# Single and Paired Mutations in a Nanobody Against a CPCC Domain Protein

The target was a cysteine-rich CPCC domain-containing protein from Gammaproteobacteria.

Target sequence: MVKDNKIMDRFVSMEKHGCPICGYSDITVLDDFNLTTYEICECCGSESGVEYDQYSTPEAITKVRNEWVVEKRCEWWGDKSSIPKDWVPYSQMKSAGIKVPNRD

Starting nanobody, with residues numbered sequentially along the chain: DVQLVESGGGVVQPGGSLRLSCVASGYAVSSLGGGWYRQAPGKEREKVAHIRISGRTLYADSAKGRFTISRDESKNTVYLQMNSLRPEDTAAYYCRAYLSETNTLYWGQGTLVTVSS

Predicted structure:
Amino acid sequence: MVKDNKIMDRFVSMEKHGCPICGYSDITVLDDFNLTTYEICECCGSESGVEYDQYSTPEAITKVRNEWVVEKRCEWWGDKSSIPKDWVPYSQMKSAGIKVPNRD
Amino acid sequence: DVQLVESGGGVVQPGGSLRLSCVASGYAVSSLGGGWYRQAPGKEREKVAHIRISGRTLYADSAKGRFTISRDESKNTVYLQMNSLRPEDTAAYYCRAYLSETNTLYWGQGTLVTVSS
């Protein structure tokens, strides 16, 4: 590996699988090289490489999530026929390890 | 280089249909993540439809039941079939493709769709 004289290396801690915004599991958001895939989450509509990228801070991710949760009221973005059976957005986020502010 | 050329836009009355085509060159369409976006004057560009490399399709709520995205590998083309068109569908429609090999997005130049009575 050749050292670059630019800014120091940035860590990529984002999971490759699963939407970091809403916790929807059937999406790959980073490829094998930790680069954004530009996949659109059918649940929240967020696009890897547009609304966030591999370097987005937890604060930036939270901002995007709050827009979906508060302004969009957790509305399914895609075709409503694709909504999983018994889908509950807060349960989905909890299963993905996402803590939603001011919610038990 | 990947190049994307849209066609099929035009003027149509409400309830009408159009089929948009996005011809790719430089790479097989089956190796590209593809999608259609639109932008009406004075509005932000919005996602309309996407087809994953796997062939799985995704639609914005505004498009489902009326629009169908598909691809034809023999013609290296991605289509957007638009039915039951409404005045609010009036926009410039853009094809987009993603090439993971180079981490590069490619956009077409757009094709104008006008739905007016």
């Amino acid at each position: 590996m050749v050292k670059d004289n630019k800014i120091m290396d940035r860590f990529v801690s984002m999971e490759k699988h699963g939407c970091p915004i809403c916790g929807y599991s059937d999406i790959t958001v980073l490829d094998d090289f930790n680069l954004t895939t530009y996949e659109i989450c059918e649940c929240c509509g967020s696009e890897s490489g547009v609304e966030y990228d591999q370097y987005s801070t937890p604060e930036a991710i939270t901002k995007v999530r709050n827009e979906w949760v508060v302004e969009k009221r957790c509305e399914w973005w895609g075709d409503k026929s694709s909504i999983p059976k018994d889908w509950v957005p807060y349960s989905q986020m909890k299963s993905a390890g996402i803590k939603v502010p001011n919610r038990d | 280089d990947v190049q994307l050329v849209e066609s099929g836009g035009g003027v149509v009355q409400p309830g009408g249909s159009l089929r948009l085509s996005c011809v790719a060159s430089g790479y097989a369409v089956s190796s590209l993540g593809g999608g259609w976006y639109r932008q009406a004057p004075g509005k932000e560009r919005e996602k309309v439809a996407h087809i994953r490399i796997s062939g799985r399709t995704l639609y914005a709520d505004s498009a489902k039941g009326r629009f169908t995205i598909s691809r034809d590998e023999s013609k290296n083309t991605v289509y957007l079939q638009m039915n039951s068109l409404r005045p609010e569908d009036t926009a410039a429609y853009y094809c987009r493709a993603y090439l993971s090999e180079t981490n590069t997005l490619y956009w077409g130049q757009g094709t104008l769709v006008t739905v007016s009575s």

Every structure, contact and change in binding described here was computed by a model; none was measured at the bench.

## Y59->H

The Y59->H mutant ranked far higher than the starting design, which served as the first template, and it became the new template. Position 59 lies in CDR2. The original tyrosine had only slight contact with W77, G78 and D79 of the target. The histidine rested against the target's D79 and hydrogen-bonded to it, while the binder's backbone at this position formed a further hydrogen bond with the backbone of D79. Nearby, the binder's L58 gained contact with the target's I40, whereas the binder's K64 lost its contacts with G78. A plausible reason for the gain is that a smaller, polar ring suited the acidic D79 better than the larger phenol did.

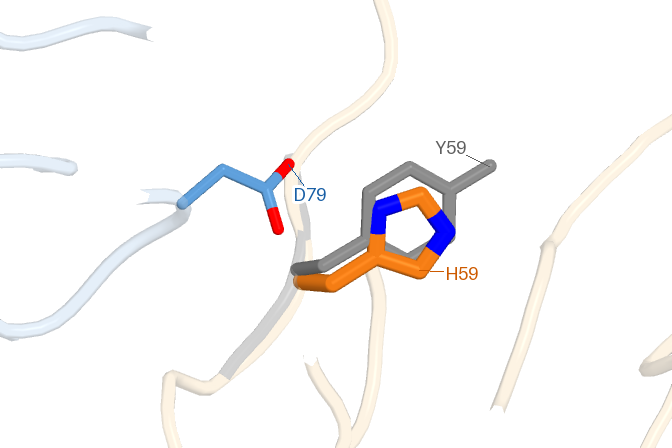
Close-up of Y59->H, with the old side chain in gray, the new one in orange and the target's D79 in blue. Throughout, dashed lines are the polar contacts of just the one model drawn; the description keeps to bonds found in a majority of the models.

## R52->L

The R52->L mutant ranked lower than the template, which was therefore kept. R52 is a CDR2 residue. In the template it sat near the target's D26, I27, E39, I40 and E42, though with little firm contact. The leucine lay against E39 alone, and the binder's N103 lost its hydrogen bond to the backbone of T36. Three of the target residues around this position are acidic, so the loss of a positive charge probably counted against the mutant.

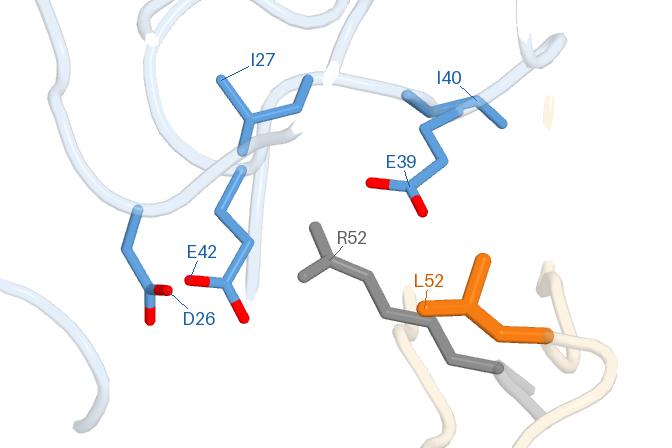
Close-up of R52->L beside the target's D26, I27, E39, I40 and E42.

## R56->I

The R56->I mutant was predicted to bind more weakly than the template, which stayed in place. In the template, R56 of CDR2 formed salt bridges with two acidic target residues, D26 and E42. The isoleucine made no lasting contact with the target. An uncharged side chain cannot replace either salt bridge, and this likely explains the lower rank.

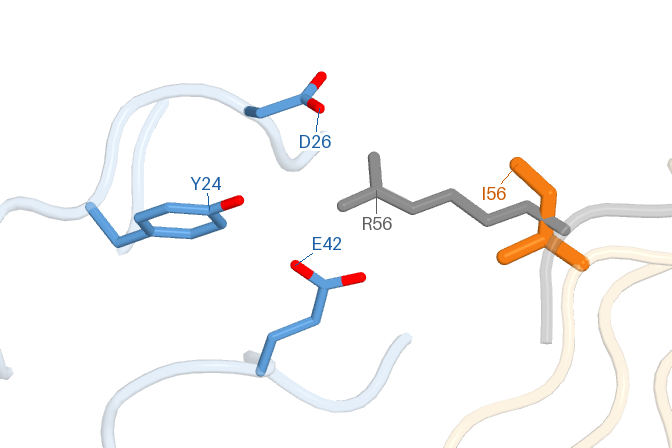
Close-up of R56->I, with the target's Y24, D26 and E42 drawn.

## R52->Y/H59->F

The R52->Y/H59->F double mutant ranked far lower than the template and was not carried forward. Both mutations fell in CDR2. The first replaced the arginine near the target's D26, E39 and E42, and the second replaced the histidine that hydrogen-bonded to D79. The model did not settle on a reliable placement for this mutant, so its new contacts could not be read. The pair removed a positive charge and a polar ring together, and the result does not show which loss mattered more.

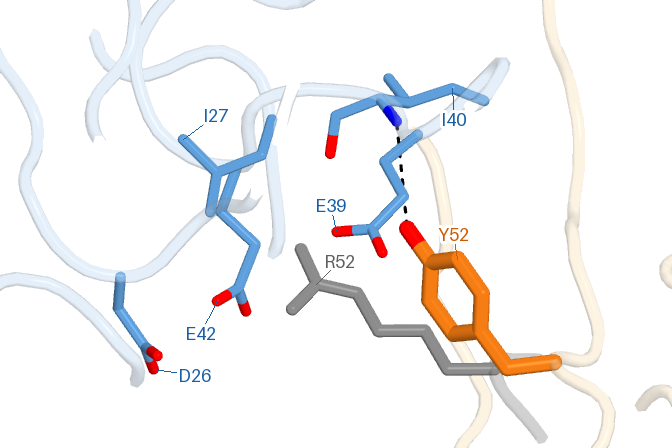
Close-up of R52->Y beside the target's D26, I27, E39, I40 and E42.

## R52->F

The R52->F mutant also ranked far lower than the template, which was retained. Here position 52 was changed alone, and again no trustworthy bound arrangement emerged. The arginine's neighbors on the target were D26, I27, E39, I40 and E42. Phenylalanine is bulky and nonpolar, and it carries no charge to offer the acidic members of that group, which may be why the mutant fared so badly.

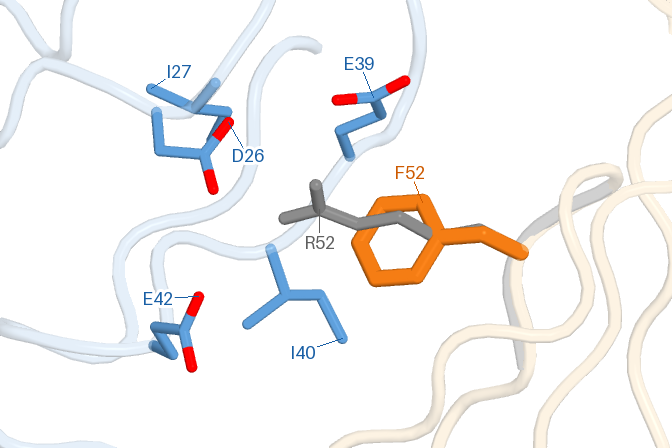
Close-up of R52->F, with the mutant laid onto the earlier design's pose and the target's D26, I27, E39, I40 and E42 drawn.

## R56->K/N103->H

The R56->K/N103->H double mutant was predicted to bind far more tightly than the template, and it became the new template. At position 56 in CDR2, lysine kept both salt bridges, to the target's D26 and E42. At position 103 in CDR3, the asparagine had rested against L35 and hydrogen-bonded to the backbone of T36. The histidine kept those contacts, added a hydrogen bond to T36 itself, and also lay against Y38. Two minor contacts disappeared: that of the binder's L58 with I40 and that of its K64 with D79. The new contacts gathered around H103, which makes it the likelier source of the gain, but the two mutations were not tested apart.

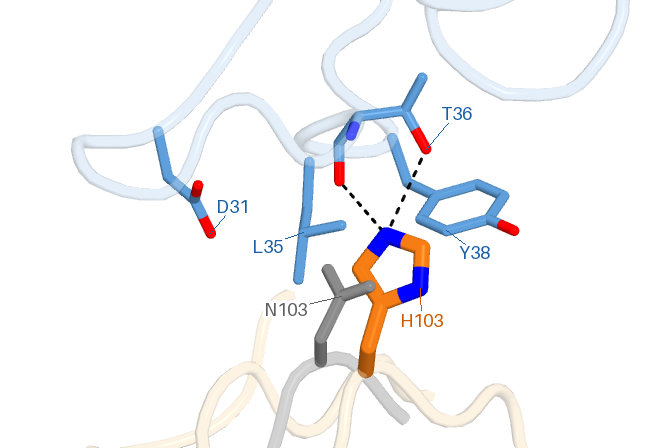
Close-up of N103->H, with the target's D31, L35, T36 and Y38 drawn.

## G34->L

The G34->L mutant ranked higher than the template and replaced it. Position 34 lies in CDR1, and neither the glycine nor the leucine made steady contact with the target. The predicted interface therefore does not explain the improvement. An effect within the nanobody itself is possible, but the contacts cannot confirm one.

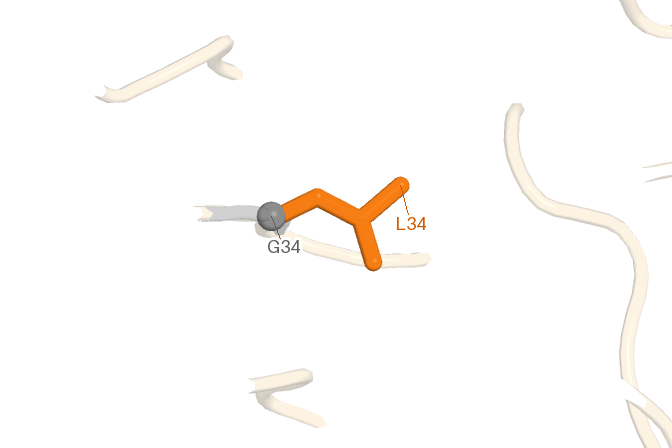
Close-up of G34->L, where no target residue is close enough to be drawn.

## I53->L

The I53->L mutant ranked level with the template, which was kept. Position 53 is in CDR2, but neither side chain touched the target in any lasting way. The exchange was also conservative, since both residues are nonpolar and similar in size. The binder's H59 lost its close contact with the target's D79, though this brought no clear change in rank.

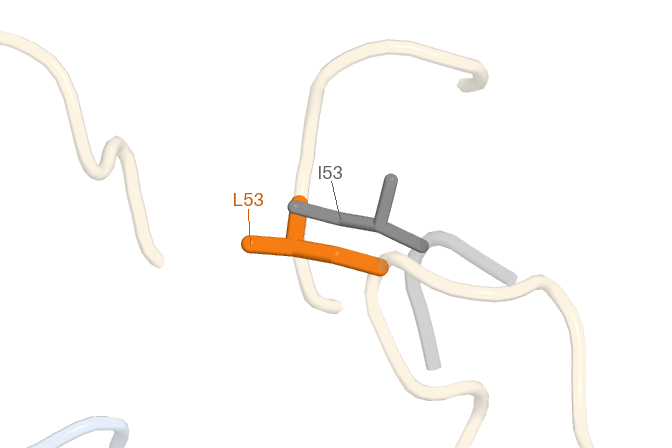
Close-up of I53->L, where no target residue is close enough to be drawn.

## H59->K/Y98->L

The H59->K/Y98->L double mutant ranked lower than the template and was set aside. In CDR2, K59 preserved the backbone hydrogen bond with the target's D79 and gained a salt bridge to it, but the histidine's side-chain hydrogen bond was gone. In CDR3, Y98 had hydrogen-bonded to the backbone of T36 and rested against T37 and Y38; L98 touched only Y38. Leucine has no polar group with which to replace the tyrosine's hydrogen bond, which may have contributed. With both positions altered, however, the drop cannot be assigned to either one.

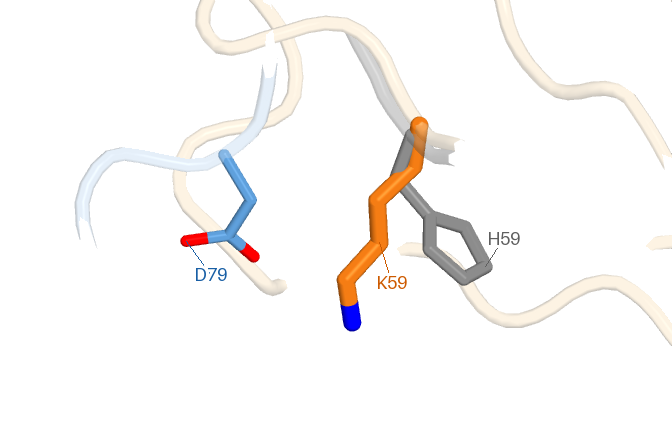
Close-up of H59->K beside the target's D79.

## R52->F/Y98->P

The R52->F/Y98->P double mutant was predicted to bind far more weakly than the template, which remained in use. In this template R52 was firmly engaged: it hydrogen-bonded to the backbones of the target's D26 and I40 and formed a salt bridge with E39. Y98 contributed its contacts with T36, T37 and Y38. The mutant gave no dependable pose, so the fate of these contacts is unknown. The mutations removed a charge from one loop and an aromatic ring from another, and their separate effects cannot be told apart here.

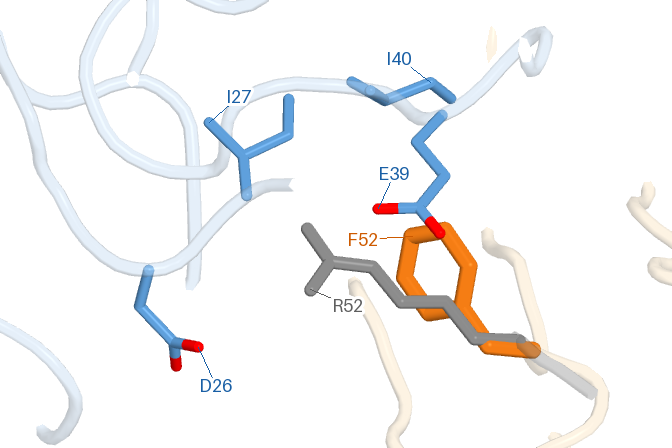
Close-up of R52->F, with the mutant laid onto the earlier design's pose and the target's D26, I27, E39 and I40 drawn.

## K56->L

The K56->L mutant ranked far lower than the template, so the lysine was kept. K56 had formed salt bridges with the target's D26 and E42, and L56 held no steady contact in their place. The binder's H59 also lost its side-chain contacts with D79. As with isoleucine at this position, the likely cause is the loss of a positive charge facing two acidic residues.

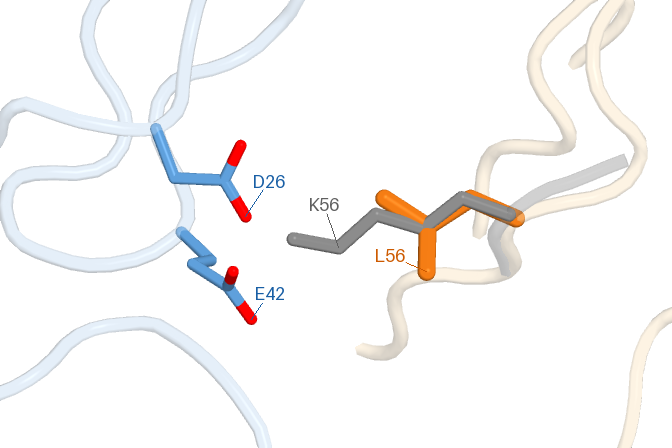
Close-up of K56->L, with the target's D26 and E42 drawn.

## L105->P

The L105->P mutant ranked far lower than the template and was not adopted. L105, in CDR3, lay against the target's Y38, and so did the proline that replaced it. The differences appeared elsewhere in the binder: H59 lost its side-chain contacts with D79, and H103 lost its hydrogen bond to the backbone of T36. L58 gained contact with I40, and K64 with D79. Because proline is unusually rigid, it may have disturbed the CDR3 loop, though the contacts show this only indirectly.

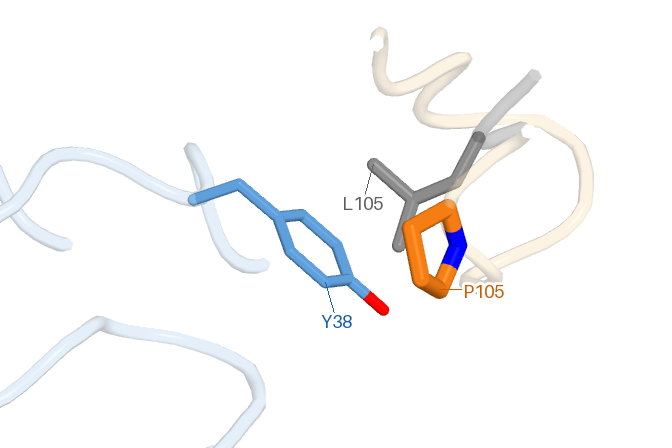
Close-up of L105->P beside the target's Y38.

## R52->G/R96->I

The R52->G/R96->I double mutant ranked far lower than the template, which was retained. R52 in CDR2 had bridged to the target's E39, and R96 in CDR3 had bridged to E47. No reliable pose was found for the mutant. Two positive charges that faced acidic partners were removed at once, which probably explains the size of the drop, but the share owed to each is unknown.

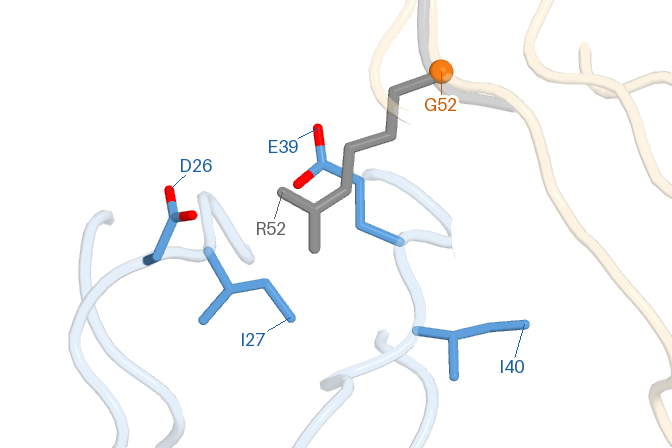
Close-up of R52->G, with the mutant laid onto the earlier design's pose and the target's D26, I27, E39 and I40 drawn.

## L58->S

The L58->S mutant was predicted to bind far more weakly than the template, and the leucine was kept. L58, in CDR2, rested against the target's E42 and W77. Serine formed a hydrogen bond to E42 but lost the contact with W77. The new polar contact evidently did not make up for the nonpolar bulk that had covered the tryptophan.

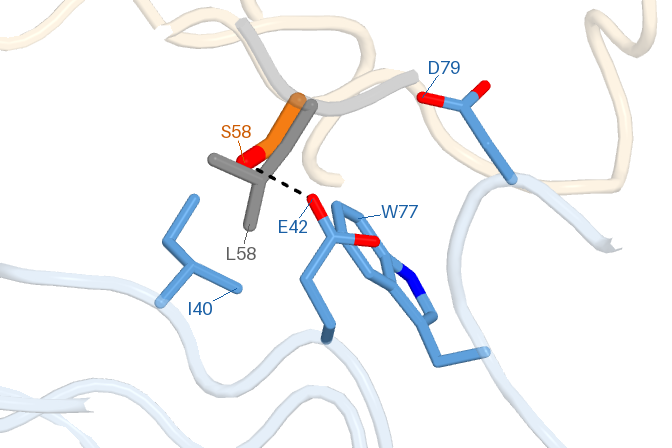
Close-up of L58->S, with the target's I40, E42, W77 and D79 drawn.

## R52->I/Y98->D

The R52->I/Y98->D double mutant ranked far lower than the template and went no further. I52 still touched the target's E39, but the arginine's salt bridge and hydrogen bonds were lost. D98 kept contact with Y38, yet it placed a negative charge close to the target's E47. The disruption spread to K56, which lost both of its salt bridges, and to position 59, which lost its backbone hydrogen bond with D79. Losing a positive charge and adding a negative one would both be expected to hurt beside so acidic a surface, but the two effects were not separated.

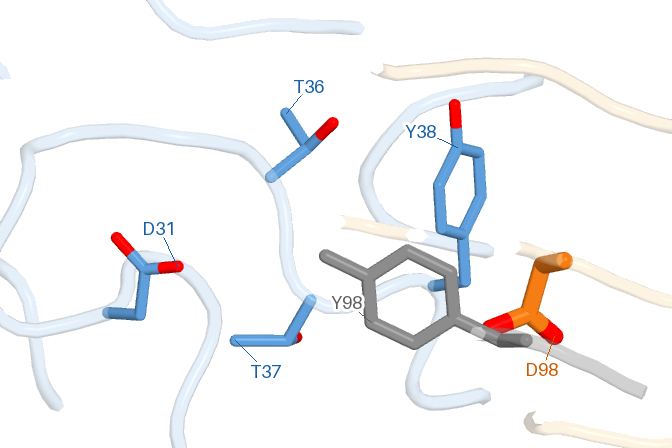
Close-up of Y98->D, with the target's D31, T36, T37 and Y38 drawn.

## H59->Y

The H59->Y mutant, which restored the starting residue at this position, ranked far lower than the template, and the histidine stayed. Y59 kept the backbone hydrogen bond with the target's D79 but lost the side chain's own hydrogen bond and close contact. The binder's K64 moved into a salt bridge with D79, while R52 lost some of its contact with E39. As in the first comparison of these two residues, the smaller polar ring appeared to suit D79 better.

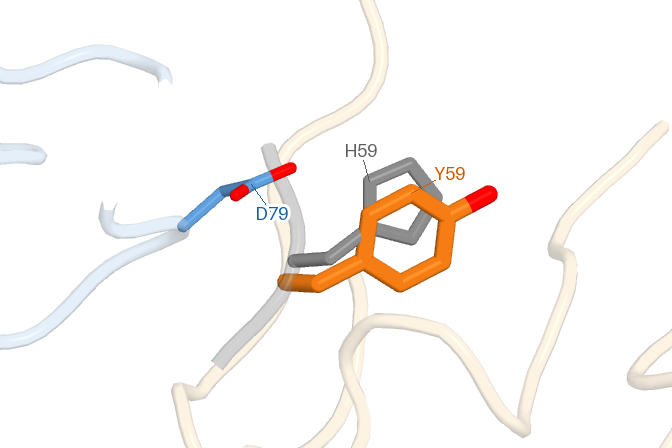
Close-up of H59->Y beside the target's D79.

## Y98->Q

The Y98->Q mutant was predicted to bind far more weakly than the template, which was kept. Glutamine still lay against the target's Y38, but it lost the tyrosine's contact with T37 and its hydrogen bond to the backbone of T36. H59 also lost its side-chain contacts with D79. Since glutamine is polar but not aromatic, the result suggests that polarity alone could not stand in for the tyrosine's ring.

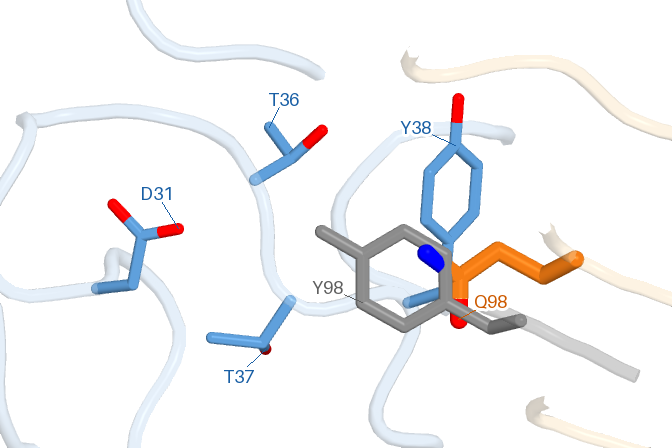
Close-up of Y98->Q, with the target's D31, T36, T37 and Y38 drawn.

## L58->M

The L58->M mutant ranked about the same as the template, which was left unchanged. Methionine kept the leucine's contacts with the target's E42 and W77 and added one with I40, while the binder's H103 lost its contact with Y38. Both side chains are nonpolar and of similar size, which fits the lack of any clear difference.

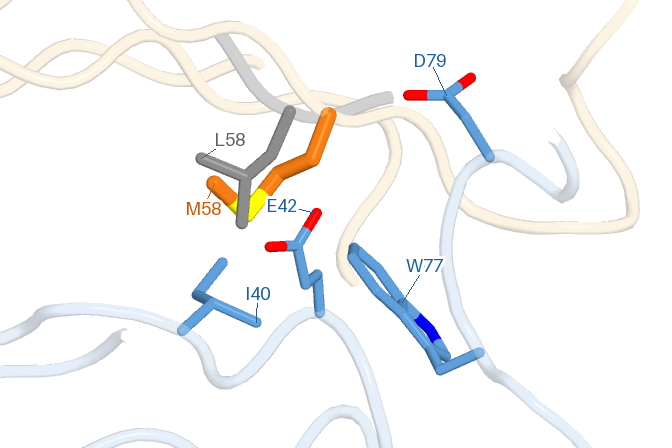
Close-up of L58->M, with the target's I40, E42, W77 and D79 drawn.

## The Best Design

The best design overall was the G34->L mutant, which combined Y59->H, R56->K, N103->H and G34->L. It ranked far higher than the starting nanobody, and the model placed its interface with confidence.

Final sequence: DVQLVESGGGVVQPGGSLRLSCVASGYAVSSLGLGWYRQAPGKEREKVAHIRISGKTLHADSAKGRFTISRDESKNTVYLQMNSLRPEDTAAYYCRAYLSETHTLYWGQGTLVTVSS

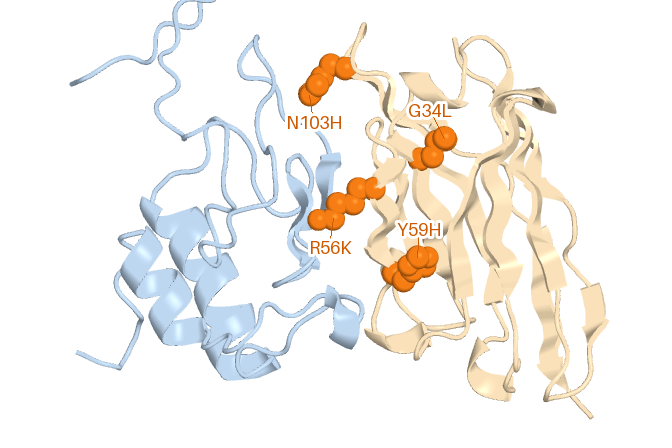
The whole final complex, with the target in pale blue, the binder in pale orange and the side chains that differ from the start shown as orange spheres.

## What This Target Wants from a Binder

The predictions favor a binder that brings positive charge to the target's acidic patches. Position 56 gave the clearest case: arginine and lysine both bridged D26 and E42, and both nonpolar replacements ranked lower. Position 52 also favored arginine, which faced D26 and E39. Leucine and phenylalanine each ranked lower there when tested alone, and the other replacements failed only in company with a second mutation. R96, opposite E47, probably plays a similar part, but it was changed only alongside R52.

Position 59 favored histidine, whose side chain hydrogen-bonded to D79. Tyrosine was clearly poorer, whereas lysine and phenylalanine were tried only in pairs. Position 58 called for a nonpolar side chain of some bulk against W77: leucine and methionine were equivalent, and serine was far worse.

In CDR3, position 98 favored tyrosine, which reached T36, T37 and Y38. Glutamine alone was far worse, and leucine, proline and aspartate all appeared in losing pairs. Histidine at position 103 gained contacts with T36 and Y38, but its benefit was never separated from that of K56. Leucine was preferred to proline at position 105.

What the predictions advise against is removing positive charge near D26, E39 and E42, adding negative charge near E47, trading the nonpolar contact with W77 for a small polar group, and placing proline in CDR3. Leucine at position 34 also helped, but for reasons the interface does not reveal, so it offers no general rule about contact with this target.